Target, alkyl hydroperoxide reductase from Ideonella: MPQSFTSFAKAMPTFFRASSETLLSRRVWAQACAAWACGTASLQPSWAAASAPPSHMVWPQRLELLDMPPMGAQSFQTMPTVLVFFSIACPYCRRHNQRLNKLALQNSGRLRVLGAASDTDTGALRHYRDSQGLAFPIAAGAHALREQVTPRRVIPFTAVIARDGKFNERIPGEMTEEDILGLARWASTGDQQ
Starting binder, a nanobody: QVQLVESGGGLVQAGGSLRLSCAASGYTDDISYMGWYRQAPGKERELVAGIGTPYGITYYADSVKGRFTISRDNAKNTVYLQMNSLKPEDTAVYYCAAQLRKNPGQFYWGQGTQVTVSS

Folding the sequences together gives this model.
Amino acid sequence: MPQSFTSFAKAMPTFFRASSETLLSRRVWAQACAAWACGTASLQPSWAAASAPPSHMVWPQRLELLDMPPMGAQSFQTMPTVLVFFSIACPYCRRHNQRLNKLALQNSGRLRVLGAASDTDTGALRHYRDSQGLAFPIAAGAHALREQVTPRRVIPFTAVIARDGKFNERIPGEMTEEDILGLARWASTGDQQ
Amino acid sequence: QVQLVESGGGLVQAGGSLRLSCAASGYTDDISYMGWYRQAPGKERELVAGIGTPYGITYYADSVKGRFTISRDNAKNTVYLQMNSLKPEDTAVYYCAAQLRKNPGQFYWGQGTQVTVSS
């Protein structure tokens, strides 16, 4: 057993230089940190694949929304979307949602804010929406949307999604008002508008 | 369909006051938000103040906080913008906007009313 020692460091080429030669042979991955008998195709490192979220959102064909007609996937092509994951019980989400509401009200027609609530009780969500004066659409029980966005469980969580589905931002945690209003830079191509 | 009619614009000296009114008519039962937006020449339209229903949560641009007050007459589907301590920078066309709960992100707009603040 040659010096397995020392060597752990050796497996970290600055770049995948080694990969240029070895992605397949080194195998190596699945749990690449080590020359696992990780071998074989099954050793596509699951951690690497699982930690690389998709570059584009695939919107559902039908997204049910609180007290309004559902949205179809094509509706999201009309403007960029700021998607926020929250719950009623989250105290940090309340202030964050107020800041997003201001963003939505300032950018009507150029940038959509969409709330993805983990809560399934639509009566409670309706009361929350109305008591907070939220003017953006809310999807109840929207856990499935989160699977494309982040493996992290933190809320609030904000994603900015272009008209073609590209993820432009993935932002964990409560954002300041300045940072939220700054998301207007992603509003439609507005270029000269 | 909702129609909005603004009134109360005009010319006023700096430091003066104006009160704008916006009356909504048509399918008003589903209005979830009404607000005032302004557009000066060469600038984009910006939020001035807004008020949501049913709880009357208000929103203000930082530039008008403490000087402007939005209010709503529930019985008349009318919102008001009391503008105090007016500055030349407040000169713009002021537009009323409304949003229906069933059409979030879509605003109905009034024709606008000119406010001019002379120094």

Residues are numbered sequentially along each chain as shown. The target belongs to a family of enzymes that reduce peroxides, and the sequence may represent one domain of it. Every structure and every outcome described here is a computed prediction at the binding interface, not a laboratory measurement.

The site on the target combines polar helices with a greasier loop. One helix presents N101, K102, L105 and Q106, and another presents R129 and D130. Around them lie the loop residues D67 to P69, S108, and G133 to P137, where M68, A135, F136 and P137 form a largely nonpolar patch. In the starting binder, Y33 of CDR1 packs against target L105. In CDR2, Y59 packs on L105 and hydrogen-bonds to N101 and to the backbone of G133, while Y55 lies against D130 and S131. In CDR3, R101 forms a salt bridge with D130 although target R129 brings like charge close by, Q99 hydrogen-bonds to the backbone of A135, and P104 rests on M68 and P137. Framework residues Y37 and L47 add contacts to L105 and Q106.

## Round 1: Y55S and R101V

The first round pairs Y55S in CDR2 with R101V in CDR3. The double variant is predicted to bind far more weakly, so the starting design remains the parent. In the parent, Y55 packs on target D130 and S131, and R101 forms a salt bridge with D130. The variant's modelled pose is too uncertain for its new contacts to be read. Valine has no charge to offer D130, which probably contributes, but the pair does not show how much each substitution costs.

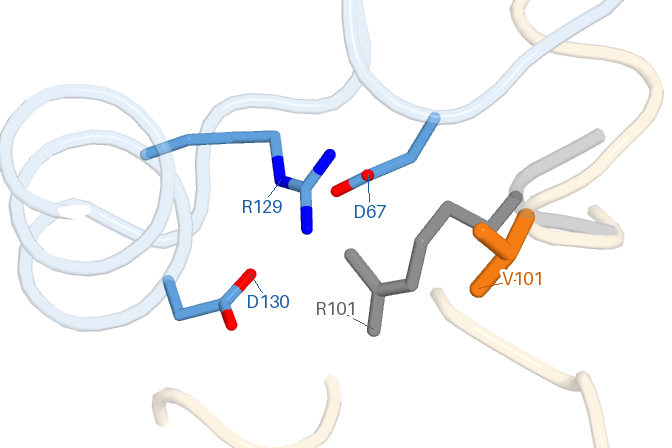
Close-up of R101V, the variant laid onto the earlier design's pose, with the old side chain in gray, the new one in orange and target residues D67, R129 and D130 in blue. In every panel, a dashed line is a polar contact in that particular model; a bond that most other predictions lack is treated as absent in the text.

## Round 2: P54V and R101V

Here R101V returns with a different partner, P54V in CDR2. This pair too is predicted to bind far more weakly than the parent, which is unchanged. P54 only grazes target D130, whereas R101 carries the salt bridge to that same residue. Again the model settles on no dependable arrangement. Loss of the arginine's charge is a plausible cause, though P54V cannot be cleared.

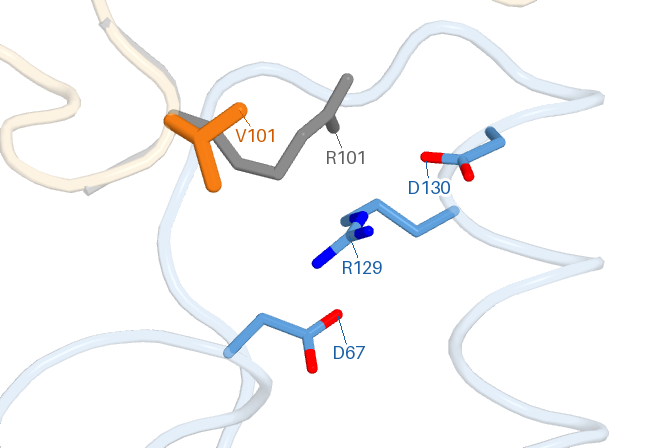
Close-up of R101V, the variant laid onto the earlier design's pose, with target residues D67, R129 and D130.

## Round 3: K102P

A single substitution, K102P, changes the CDR3 residue next to R101. It is predicted to bind more weakly, and the parent stands. K102 lies at the edge of the target loop D67 to P69, touching it only lightly. Proline removes a positive charge near the acidic D67 and also stiffens the loop; either could matter, but the variant's contacts are too uncertain to decide.

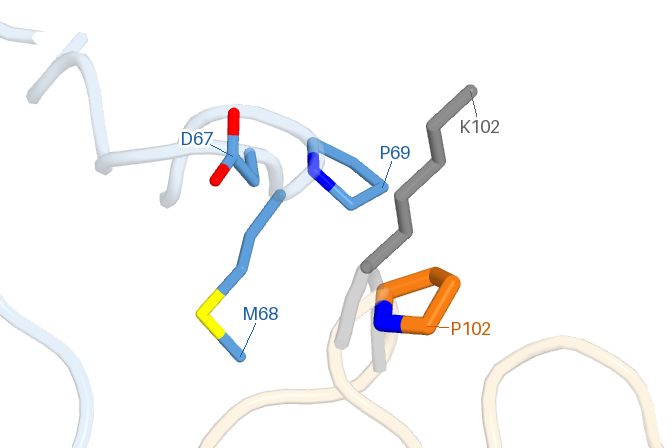
Close-up of K102P, with target residues D67, M68 and P69.

## Round 4: P54R and Y59N

Two CDR2 positions change together, P54R and Y59N. The prediction is far weaker binding, and the parent is kept. P54 has little contact to lose, but Y59 packs on target L105 and hydrogen-bonds to N101 and to the backbone of G133. Asparagine is polar but has no aromatic ring to cover L105, a likely part of the loss. P54R may contribute as well, and no reliable pose separates the two.

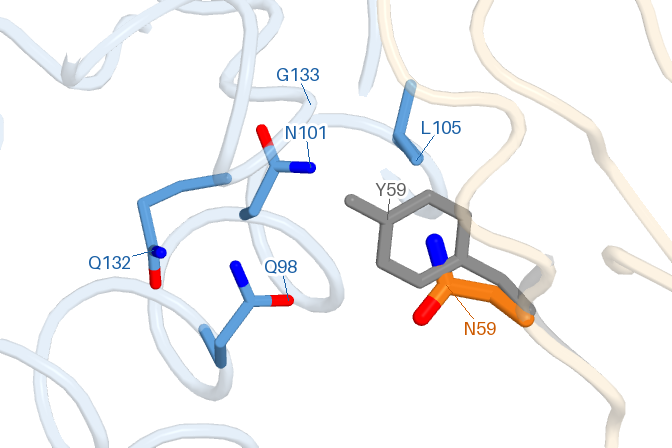
Close-up of Y59N, the variant laid onto the earlier design's pose, with target residues Q98, N101, L105, Q132 and G133.

## Round 5: Y55W

Y55W exchanges one large aromatic residue for another in CDR2. The variant is predicted to bind more tightly and becomes the parent. The contacts give only a partial account. Y55 packs on target D130 and S131, yet W55 makes no steady contact with the target. Instead the whole pose shifts, and P104 in CDR3 gains packing on F136. That added nonpolar contact may help, but nothing shows the tryptophan itself doing the work.

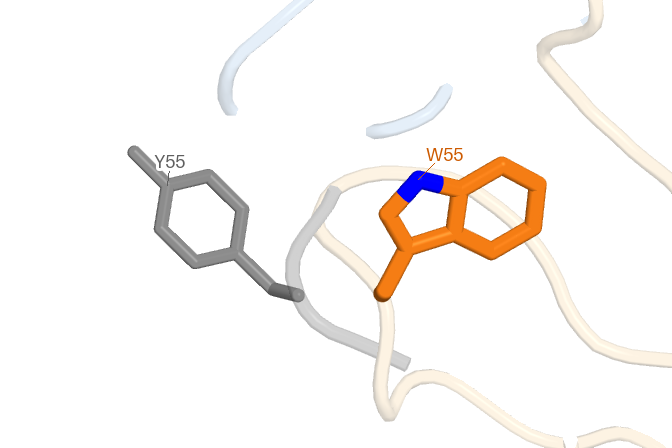
Close-up of Y55W, the old binder laid onto the new pose, with no target residue close enough to be drawn.

## Round 6: P54R

P54R now appears alone, on the parent carrying W55. It is predicted to bind far more weakly, so the parent does not change. In this pose P54 packs on target S131; for R54 no trustworthy contacts emerge. A positive charge might have been expected to suit nearby D130, so charge alone does not explain the result. The longer, bulkier side chain may simply fit poorly here.

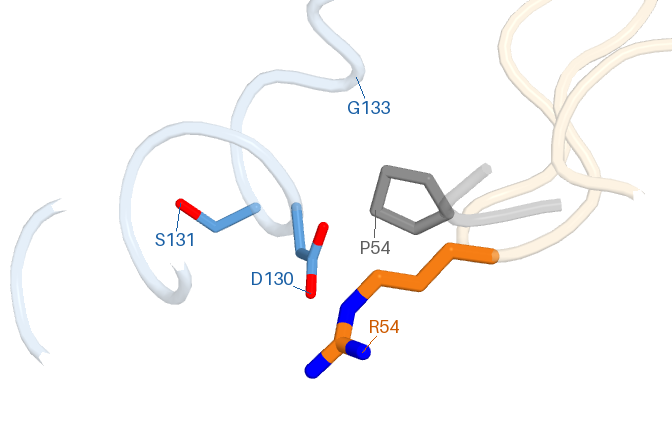
Close-up of P54R, the variant laid onto the earlier design's pose, with target residues D130, S131 and G133.

## Round 7: K102R and P104L

Two CDR3 substitutions, K102R and P104L, are made together. The pair is predicted to bind more tightly, and both pass into the new parent. R102 keeps the positive charge of K102 and its light touch on target D67, M68 and P69. L104 retains the packing of P104 on M68, F136 and P137 and adds A135. W55 also now packs on D130 and S131. A flexible nonpolar side chain suits this greasy patch, a reasonable inference, but the two substitutions are not tested apart.

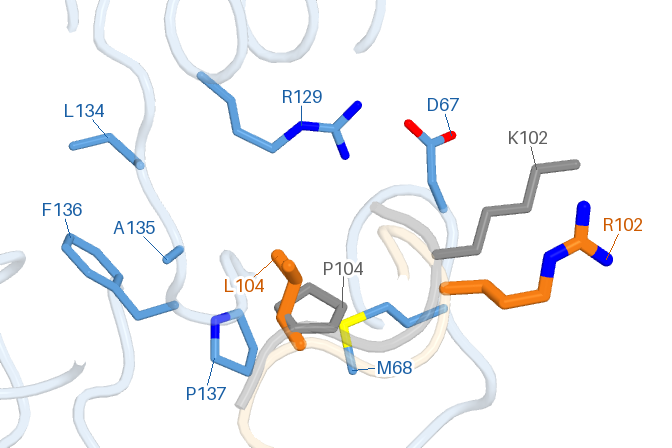
Close-up of K102R and P104L, with target residues D67, M68, R129, L134, A135, F136 and P137.

## Round 8: Y59K

Y59K tests the central CDR2 tyrosine by itself. Binding is predicted to be far weaker, and the parent is retained. Y59 combines packing on target L105 with hydrogen bonds to N101 and the backbone of G133. Lysine offers no aromatic surface for L105 and brings a positive charge close to the target's K102, which probably explains the loss, although the variant's own pose is unreliable.

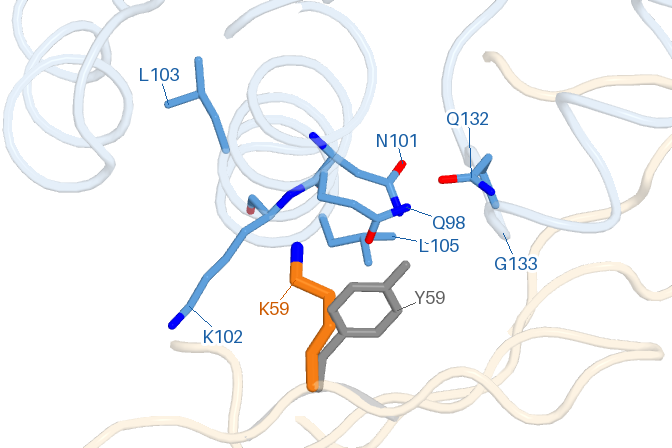
Close-up of Y59K, the variant laid onto the earlier design's pose, with target residues Q98, N101, K102, L103, L105, Q132 and G133.

## Round 9: Y59R and R102V

Y59R in CDR2 is joined by R102V in CDR3. Together they are predicted to bind far more weakly, leaving the parent in place. The first gives up the tyrosine's ring and hydroxyl at target N101 and L105; the second removes positive charge beside D67. Both changes could plausibly hurt, but with no clear pose their shares cannot be told apart.

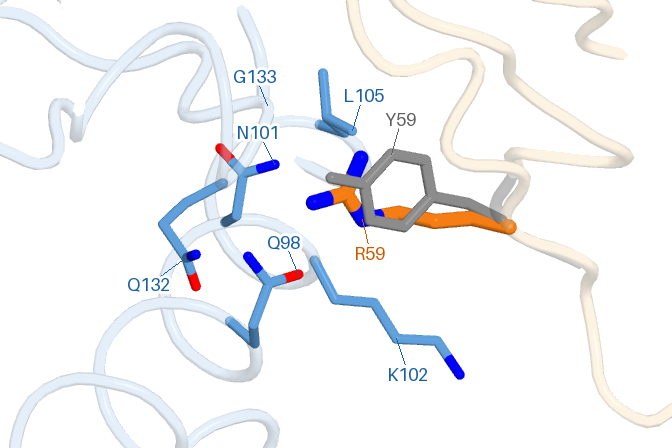
Close-up of Y59R, the variant laid onto the earlier design's pose, with target residues Q98, N101, K102, L105, Q132 and G133.

## Round 10: Y59T and Q99Y

Y59T is combined with Q99Y, at the start of CDR3. The variant is predicted to bind far more weakly, and the parent stays. This time the contacts can be read. T59 has no steady contact with the target, while Y99 replaces the hydrogen bond of Q99 to the A135 backbone with packing on A135 and F136. The pose moves, and L104 loses M68, A135 and F136. New contacts from I57 and R101 do not make up for this. Threonine is probably too small to replace Y59, though Q99Y may share the blame.

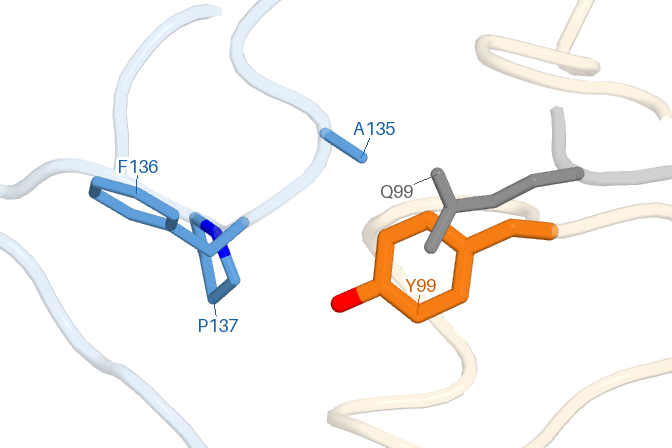
Close-up of Q99Y, with target residues A135, F136 and P137.

## Round 11: R102Y

R102Y places an aromatic side chain at the edge of CDR3. It is predicted to bind more weakly than the parent, which remains. R102 only brushes target D67, M68 and P69, whereas Y102 actually packs on D67. More contact therefore does not mean a better prediction here. The likely reason is charge: tyrosine is neutral, and arginine is positive beside an acidic residue.

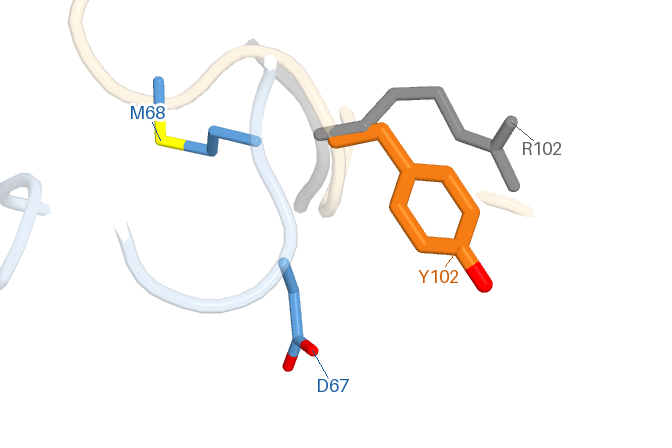
Close-up of R102Y, with target residues D67 and M68.

## Round 12: W55S and F107N

W55S in CDR2 and F107N in CDR3 each replace a large aromatic residue with a small polar one. The pair is predicted to bind far more tightly, and both substitutions enter the parent. On paper much is lost: W55's packing on target D130 and S131 and its hydrogen bond to the D130 backbone, F107's packing on L105 and S108, and the hydrogen bond from Q99. In return, Y59 adds packing on N101 and K102, and the backbone of Y60 hydrogen-bonds to K102. Less bulk may let Y59 settle more closely, but neither substitution can claim the gain alone.

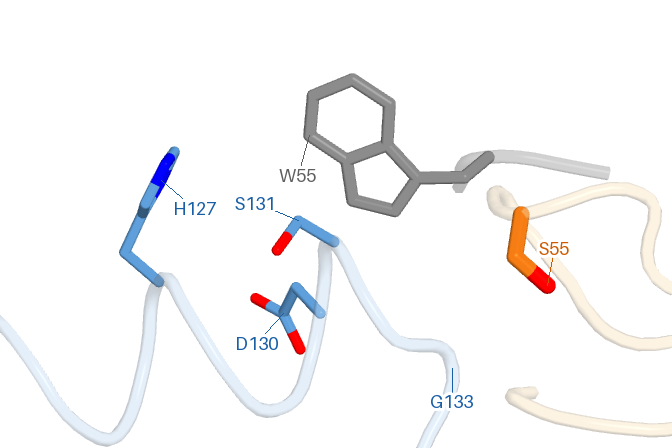
Close-up of W55S, with target residues H127, D130, S131 and G133.

## Round 13: Y33F

Y33F removes only a hydroxyl group from the CDR1 tyrosine. Predicted binding is essentially unchanged, and the parent is kept. F33 packs on target L105 just as Y33 does, which suggests that the ring matters here and the hydroxyl does not. The backbone hydrogen bond from Y60 to K102 disappears, with no clear effect on the outcome.

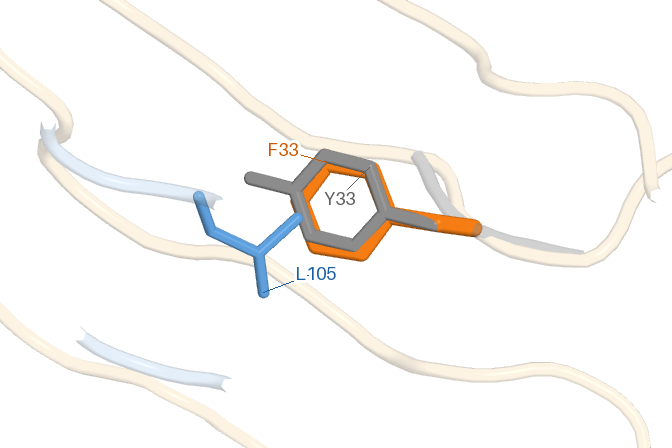
Close-up of Y33F, with target residue L105.

## Round 14: R101V and Q106R

R101V is now paired with Q106R, also in CDR3. Binding is predicted to be far weaker, and the parent holds. R101 still forms its salt bridge with target D130, which valine cannot replace, while Q106 merely skims S108. Loss of the charged contact is the likelier cause, but R106 remains a possible contributor, and the pose is too uncertain to settle it.

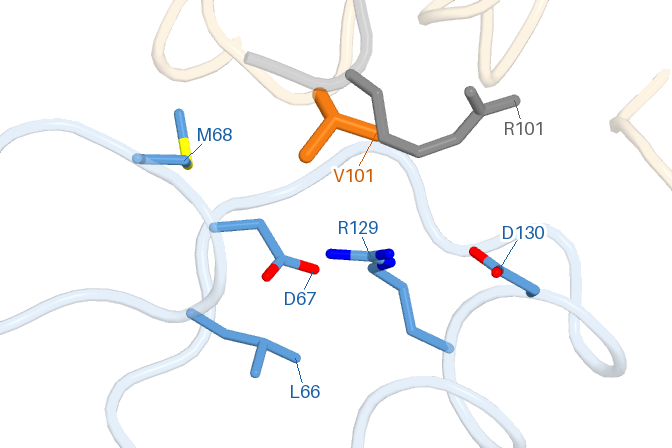
Close-up of R101V, with target residues L66, D67, M68, R129 and D130.

## Round 15: Y33D and Y59H

Y33D in CDR1 accompanies Y59H in CDR2. The pair is predicted to bind far more weakly, and the parent is unchanged. Both tyrosines pack on target L105, and Y59 also contacts N101 and K102. Aspartate puts a negative charge where a ring met a leucine, and histidine is smaller than tyrosine and lacks its hydroxyl. Either could be costly; no dependable pose tells them apart.

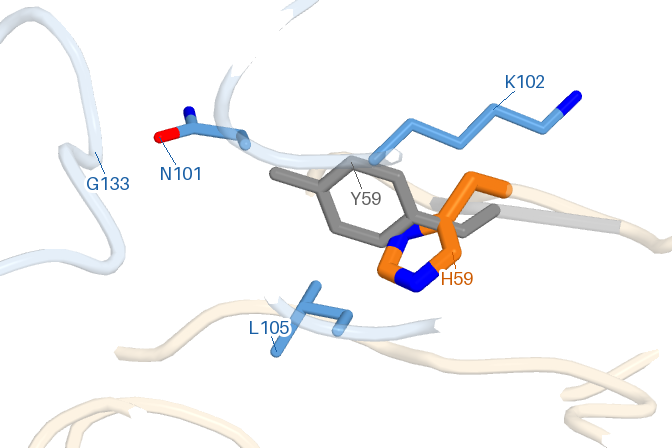
Close-up of Y59H, the variant laid onto the earlier design's pose, with target residues N101, K102, L105 and G133.

## The resulting design

The best design is the parent from round 12, which differs from the start by Y55S, K102R, P104L and F107N and is predicted to bind far more tightly than it.

Final binder: QVQLVESGGGLVQAGGSLRLSCAASGYTDDISYMGWYRQAPGKERELVAGIGTPSGITYYADSVKGRFTISRDNAKNTVYLQMNSLKPEDTAVYYCAAQLRRNLGQNYWGQGTQVTVSS

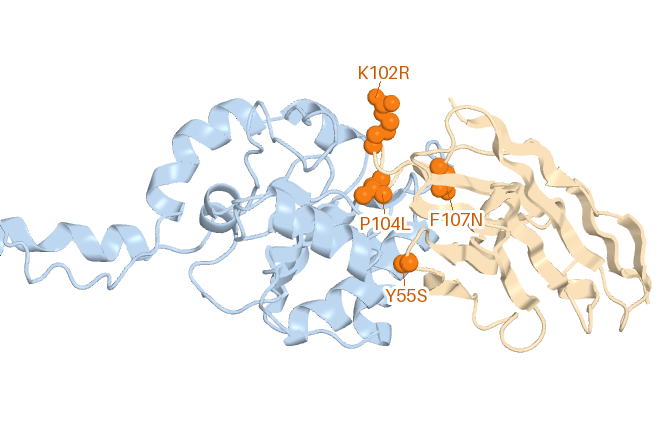
The whole final complex, with the target in pale blue, the binder in pale orange and the side chains that differ from the start as orange spheres.

## What this target wants from a binder

The predictions favor a tyrosine at position 59 above all. It serves target N101, K102 and L105 with both a ring and a hydroxyl, and every replacement tried there fares far worse, including lysine on its own. Position 33 calls for an aromatic ring against L105, with or without the hydroxyl.

CDR3 should bring positive charge to the target's acidic residues. R101 pairs with D130, and every variant with valine there does far worse, though always alongside another substitution. At 102, lysine or arginine near D67 is favored over proline or tyrosine. Next to them, a nonpolar side chain at 104 suits the patch of M68, A135, F136 and P137; leucine looks good there, but was introduced only together with K102R.

Small polar residues at 55 and 107 accompany the largest gain, as a pair. Serine at 55 also appears in the failed first round, beside R101V, so its value may depend on its surroundings. What to avoid is clearer at 54, where arginine alone is strongly disfavored. More broadly, added contact is no reliable guide: Y102 gains packing and loses ground, while S55 and N107 give up packing in the most improved variant.